# Tuning a minibinder against GTP cyclohydrolase 1 feedback regulatory protein

The target is GTP cyclohydrolase 1 feedback regulatory protein from Hemiptera.

Target sequence: MVEENVYVAVKASLHASETSVFGLDKDELSALSKRFAISPEVINGYSLKSNPISVINSLSELGYKVVCSSGEAEIVWTLRRTFMRPLIDSPTNGATTTSDKGEPTTN

Starting minibinder: SNNMSEEERRKMLKEELEALEKELEELEEKEEYVEKNYDPKDPEVKELLEEIDLMMSDVEIQIIRVLWELR

A model of the two together, with the target as the first chain:
């Protein structure tokens, strides 16, 4: 079994009414856009018009868990979603097509 | 084996996915019906459309989770 991890980051002051989120894919953003007003903010990030705890709770519904946080005036939470994928055990080596970096198949 | 084989787990997940996709389609049809038959400027209609949007978001989130579990 191969463990795969996907990370997102959430940034806001604790009492903010807007929260920055980084690393969501298009499907995740589409689903959340019905729940939160979302706008582009900066490179690879979006602003959700909600407090950071509500945003984190919604990310928890997607399967993300908080792994660490840092900051004082503004806090950054790092969240991770983990899933297990079986190794492909065939004439084609599983390491060739199942890399999280998309490495080419050599078998 | 454990309580459920990997094959049985994937079958249950695929059945759940089909049910969720049907539920999403039904919500989309309900939203379209409301938009066509009622005034969207009416505050009560606007609140209903927002409630339907929230229900669709909940279903879409579950679809995303199930697709991840099927990877």
């Amino acid at each position: 079994m191969v463990e795969e991890n996907v990370y997102v980051a959430v940034k806001a002051s604790l009492h903010a009414s807007e929260t920055s989120v980084f690393g969501l894919d298009k499907d995740e953003l589409s689903a959340l856009s019905k729940r939160f007003a979302i706008s582009p903010e900066v490179i690879n990030g979006y602003s959700l018009k909600s407090n950071p705890i509500s945003v984190i709770n919604s990310l928890s519904e997607l399967g993300y868990k908080v792994v660490c946080s840092s900051g004082e005036a503004e806090i950054v939470w790092t969240l991770r979603r983990t899933f297990m994928r079986p190794l492909i055990d065939s004439p084609t080596n599983g390491a060739t097509t199942t890399s999280d970096k998309g490495e080419p198949t050599t078998n | 084996s454990n309580n459920m084989s990997e094959e049985e787990r994937r079958k249950m997940l695929k059945e759940e996915l089909e049910a969720l996709e049907k539920e999403l389609e039904e919500l989309e049809e309900k939203e379209e019906y409301v938009e066509k038959n009622y005034d969207p400027k009416d505050p009560e209609v606007k609140e209903l459309l927002e409630e339907i949007d929230l229900m669709m978001s909940d279903v879409e989130i579950q679809i995303i989770r199930v697709l991840w579990e099927l990877r």

All structures and binding effects here are computed predictions, and experiments might show something different.

## 1. E60F

In the E60F mutant, predicted recognition of the target is far poorer than in the template, the best design so far. Glu60, on the binder's second helix, lies against target Ala31 and Lys34 and forms a salt bridge with that lysine. The mutant cannot be placed reliably on the target, plausibly because phenylalanine adds bulk while removing the charge that pairs with Lys34. The starting design remains the template.

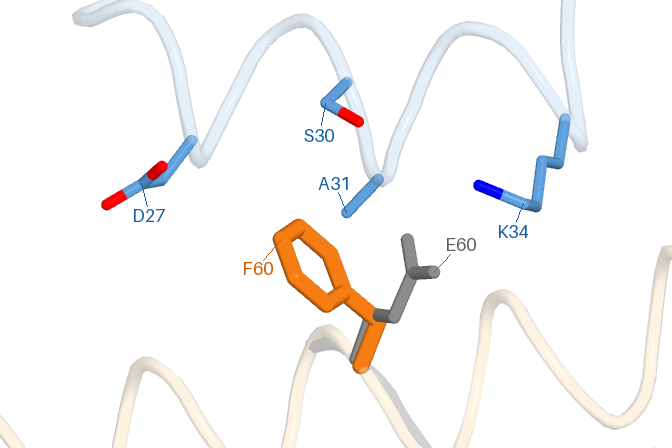
E60F overlaid on the earlier pose near target Asp27, Ser30, Ala31 and Lys34, with the old side chain gray, the new one orange and target residues blue. Throughout, dashed lines are the polar contacts of just the one model drawn; only those that persist from model to model count as bonds in the text.

## 2. L54Q and I64W

Here is the call for L54Q with I64W: predicted binding is sharply down. In the template, Leu54 rests on target Arg35, and Ile64 fits against target Asp27, Glu28 and Leu62. No dependable binding arrangement emerges for the mutant. Tryptophan may be too large for the isoleucine's space, although the polar glutamine could share the blame.

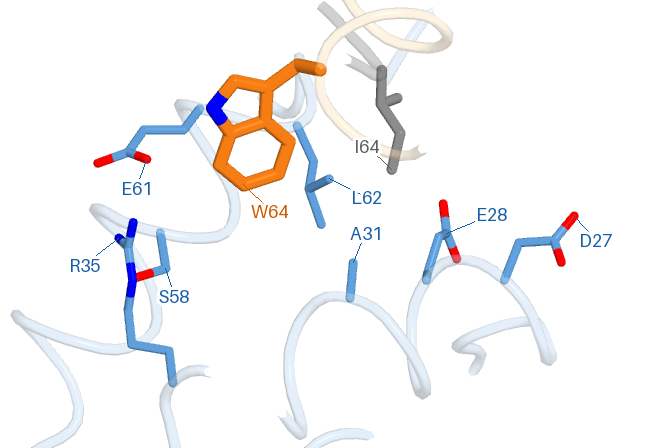
I64W among target residues including Asp27, Glu28 and Leu62.

## 3. D58L

For the D58L mutant, the modelled interface binds far worse. Binder Asp58 forms a salt bridge with target Arg35 but also sits near the like-charged target Glu61. Leucine can make neither charge interaction, and the binder's position becomes uncertain. The attraction to the arginine seems to outweigh the repulsion.

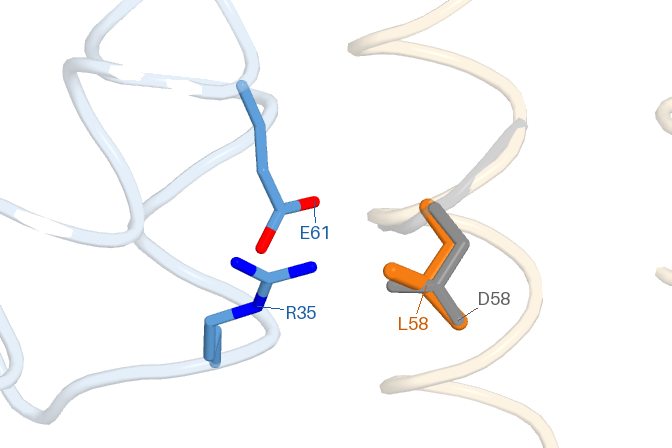
D58L overlaid on the earlier pose, beside target Arg35 and Glu61.

## 4. I61F and R71A

With I61F and R71A, binding is expected to fall far below the template's. Binder Ile61 nestles against target Glu61 and Leu62, while Arg71, at the binder's tail, leans on target Phe83. The mutant yields no trustworthy complex. The ring may crowd the interface, alanine may be too short to reach Phe83, or both.

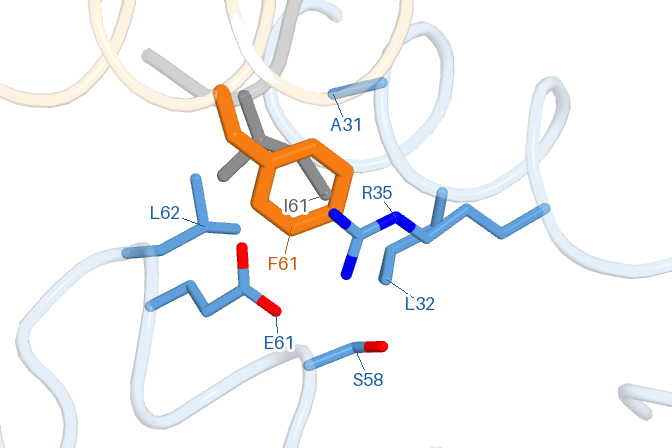
I61F with nearby target residues including Arg35, Glu61 and Leu62.

## 5. D53N and S57K

Should D53N and S57K be made, recognition is predicted to deteriorate severely. Binder Asp53 only grazes target Lys34, whereas binder Ser57 hydrogen-bonds to the backbone of target Ala31. The mutant's placement is unresolved. A long, positive lysine could be awkward so close to the target's backbone and its Lys34 and Arg35, but its effect cannot be separated from that of D53N.

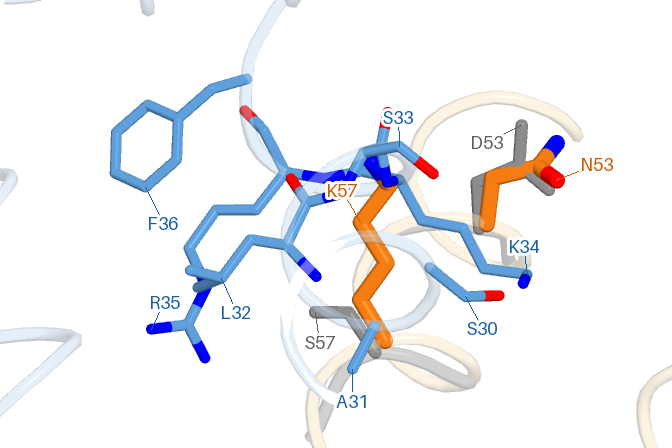
S57K and D53N overlaid on the earlier pose, near target Ala31, Lys34 and Arg35.

## 6. S57T

Think of S57T as a large downgrade to predicted binding. Threonine retains a hydroxyl like the one binder Ser57 offers to the backbone of target Ala31, yet no convincing bound structure results. The only addition is a methyl group, which suggests that this spot is cramped or that branching near the backbone suits the helix poorly.

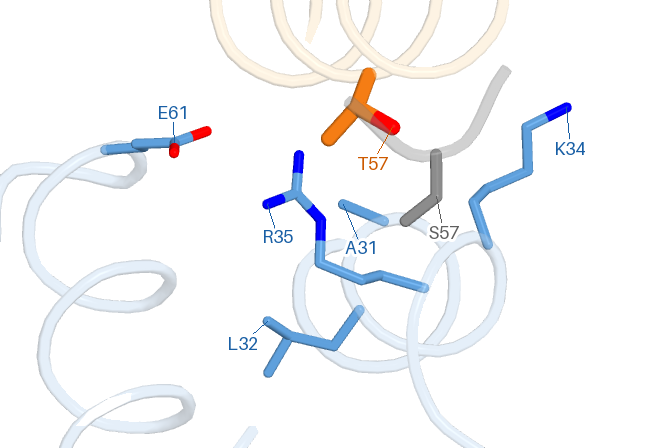
S57T beside target residues including Ala31, Lys34 and Arg35.

## 7. R65H and W68T

In the mutant carrying R65H and W68T, computed recognition is poorer. The template's Arg65 brushes target Glu61, Leu62 and Gly63, and its Trp68 lies across target Val6, Arg81 and Phe83. The new contacts are too uncertain to read. Threonine probably cannot cover the surface that tryptophan's broad ring does, though the shorter histidine may also matter.

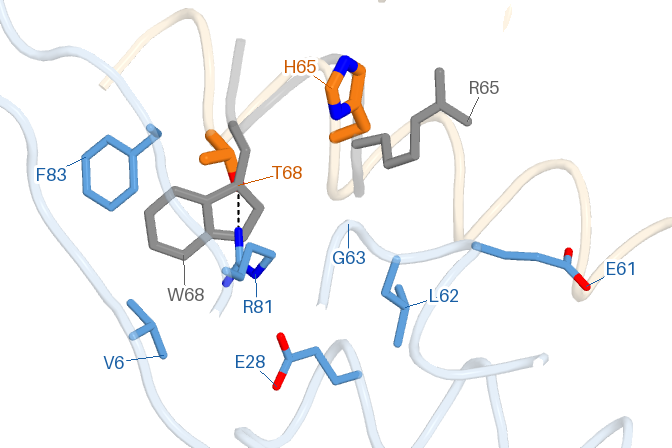
W68T and R65H with target residues including Val6, Leu62, Arg81 and Phe83.

## 8. D53R

The call for D53R is that predicted binding is strongly up. Position 53, on the binder's second helix, makes only glancing contact with target Lys34 both before and after. The gain appears one helical turn away, where binder Ser57 adds a hydrogen bond to target Arg35.

Simple charge pairing does not explain this, since a positive residue replaces a negative one near a lysine. Arginine favors helices more than aspartate does, so it may help this segment settle against the target. D53R joins the template.

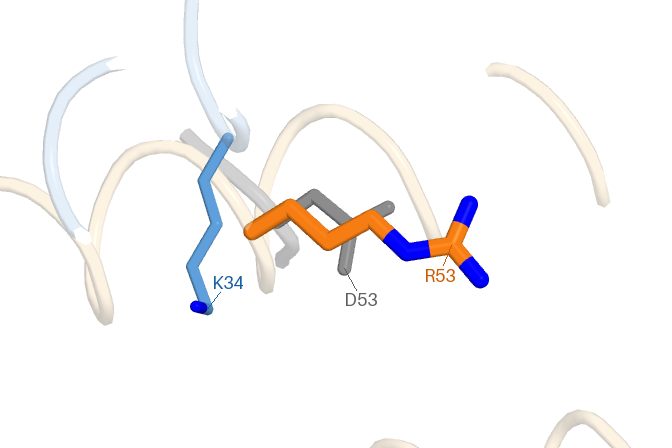
D53R next to target Lys34.

## 9. I61V

With I61V, the interface is predicted to bind worse than the new template's. Valine still touches target Glu61 and Leu62, but the binder shifts. Its Arg65, which in this template hydrogen-bonds to the backbone of target Glu61 and rests on Leu62, loses both interactions. Isoleucine's extra carbon may hold the helix where this neighbor can engage.

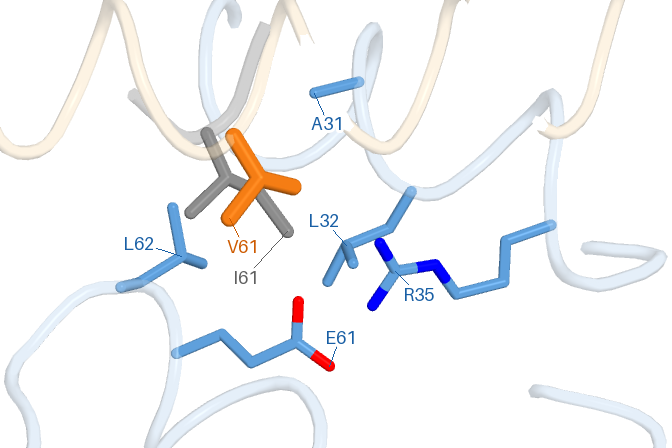
I61V facing target residues including Glu61 and Leu62.

## 10. I64T

Once I64T is introduced, binding is expected to drop steeply relative to the template. Binder Ile64 presses on target Asp27, Glu28 and Leu62, and with threonine there is no clear way of docking. Despite the nearby acids, the site appears to favor a well-fitted hydrocarbon over a smaller, polar side chain.

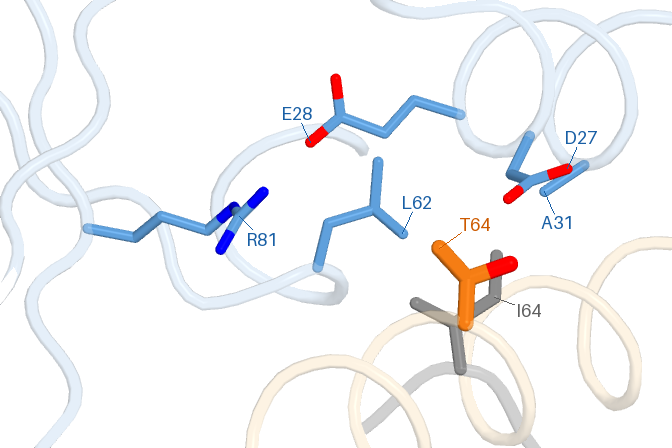
I64T surrounded by target residues including Asp27, Glu28 and Leu62.

## 11. E60A

If E60A is made, modelled recognition deteriorates. In the current template, Glu60 hydrogen-bonds to target Ser30 and the Ala31 backbone, lies against Ala31 and Lys34, and pairs with the lysine's charge. Alanine keeps only the packing against Ala31. Since both a small and a large nonpolar replacement fare worse, glutamate's polar interactions are probably what counts.

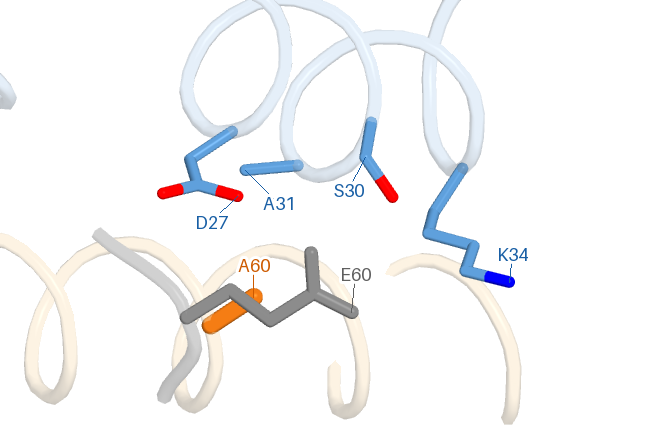
E60A with target Asp27, Ser30, Ala31 and Lys34.

## 12. D58H and I61V

Think of D58H plus I61V as a major downgrade to expected binding. Binder His58 only skims target Arg35 and Glu61, and the aspartate's salt bridge is gone. Binder Val61 still meets target Glu61 and Leu62, but binder Arg65 again loses its hydrogen bond to the target backbone. The setback exceeds that of I61V alone, which points again to the value of an acid at position 58.

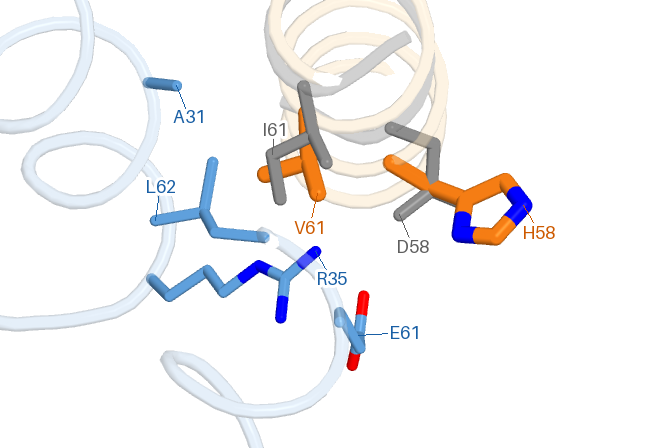
I61V and D58H opposite target Ala31, Arg35, Glu61 and Leu62.

## 13. S57M and R71H

In the S57M and R71H mutant, predicted recognition is much poorer. The template's Ser57 hydrogen-bonds to target Arg35 and the Ala31 backbone, and its Arg71 contacts target Phe83. The mutant finds no well-defined position. Methionine is larger than serine and lacks its hydroxyl, so the result fits the earlier substitutions at 57, although R71H may contribute.

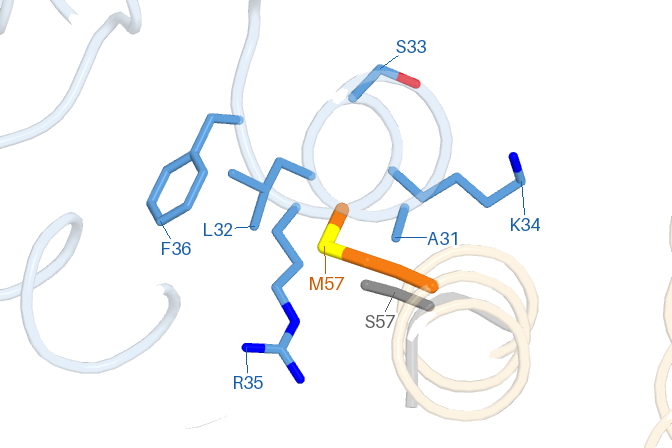
S57M overlaid on the earlier pose, near target Ala31, Lys34 and Arg35.

## 14. L54M and M56Q

Here is the call for L54M with M56Q: computed binding is about flat. Binder Met54 rests on target Arg35 as leucine does. Binder Gln56 trades methionine's packing against target Lys34 for a hydrogen bond, while binder Glu60 stops packing against that lysine. The gains and losses may roughly cancel, and the template stays as it is.

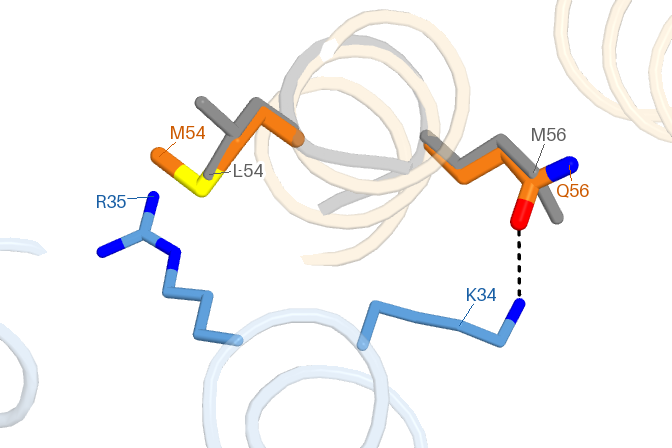
L54M and M56Q by target Lys34 and Arg35, with the old binder overlaid on the new pose.

## 15. E16R and L54M

For the mutant with E16R and L54M, the interface is predicted to bind better. Position 16, on the binder's first helix, has no lasting target contact as either residue. Binder Met54 keeps leucine's contact with target Arg35, and binder Glu60 loses its packing against target Lys34 while retaining the salt bridge.

These contacts do not explain the improvement, and neither substitution is tested alone. Both enter the template alongside D53R.

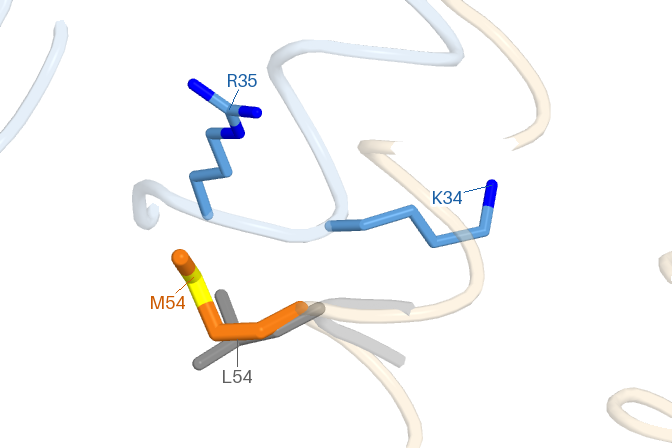
L54M beside target Lys34 and Arg35.

## 16. E25K and E50K

With E25K and E50K in place, binding is expected to stay roughly level with the template's. Position 25 is on the binder's first helix and position 50 on its second, and neither consistently touches the target before or after. That may be why reversing their charges matters so little. Neither substitution is kept.

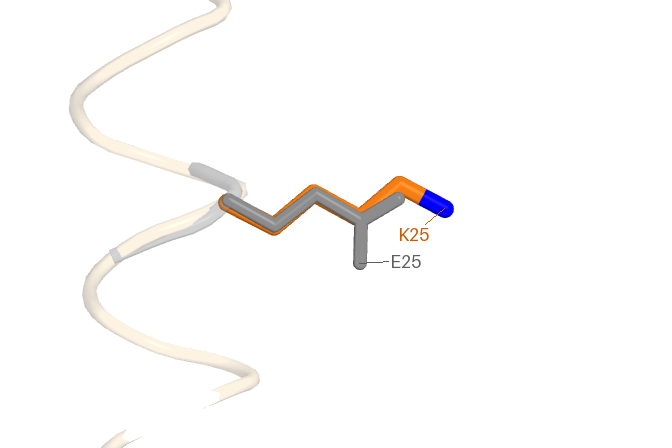
E25K with the old binder overlaid on the new pose and no target residue close enough to draw.

## What this target wants from a binder

The best design overall is mutant 15, which carries E16R, D53R and L54M and is predicted to bind far better than the starting minibinder.

Final sequence: SNNMSEEERRKMLKERLEALEKELEELEEKEEYVEKNYDPKDPEVKELLEEIRMMMSDVEIQIIRVLWELR

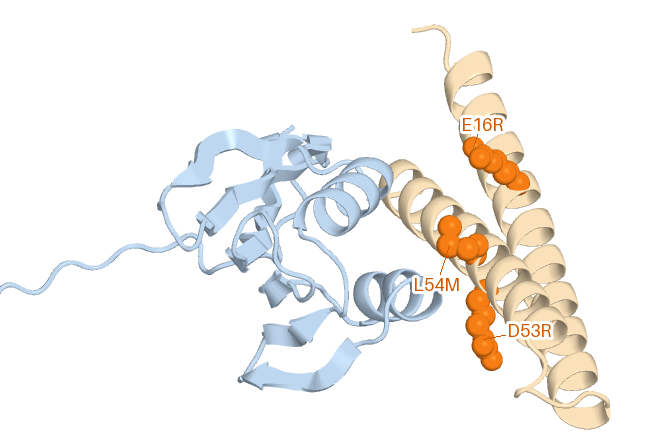
The final complex, with the target pale blue, the binder pale orange and the E16R, D53R and L54M side chains as orange spheres.

The predictions favor an interface built on the binder's second helix, with acids facing the target's basic residues: Asp58 for target Arg35 and Glu60 for target Lys34. Beside them, position 57 does best as a small serine that hydrogen-bonds to target Ala31 and Arg35.

Farther along, they favor closely fitted hydrophobic side chains, with binder Ile61 and Ile64 against target Leu62. In the final model, binder Arg65 reaches the backbone of target Glu61, Trp68 covers target Leu62 and Arg81, and Arg71 meets target Phe83. These three seem worth keeping, though they are changed only in double mutants.

The room for change lies at the edges. Arginine at binder position 53 gives the clearest predicted gain, position 54 accepts leucine or methionine, and glutamine at 56 is tolerated alongside Met54. The predictions argue against removing the interface acids, enlarging Ser57 or shrinking either isoleucine. Aromatic replacements for those isoleucines also look unfavorable, although that evidence comes only from paired substitutions.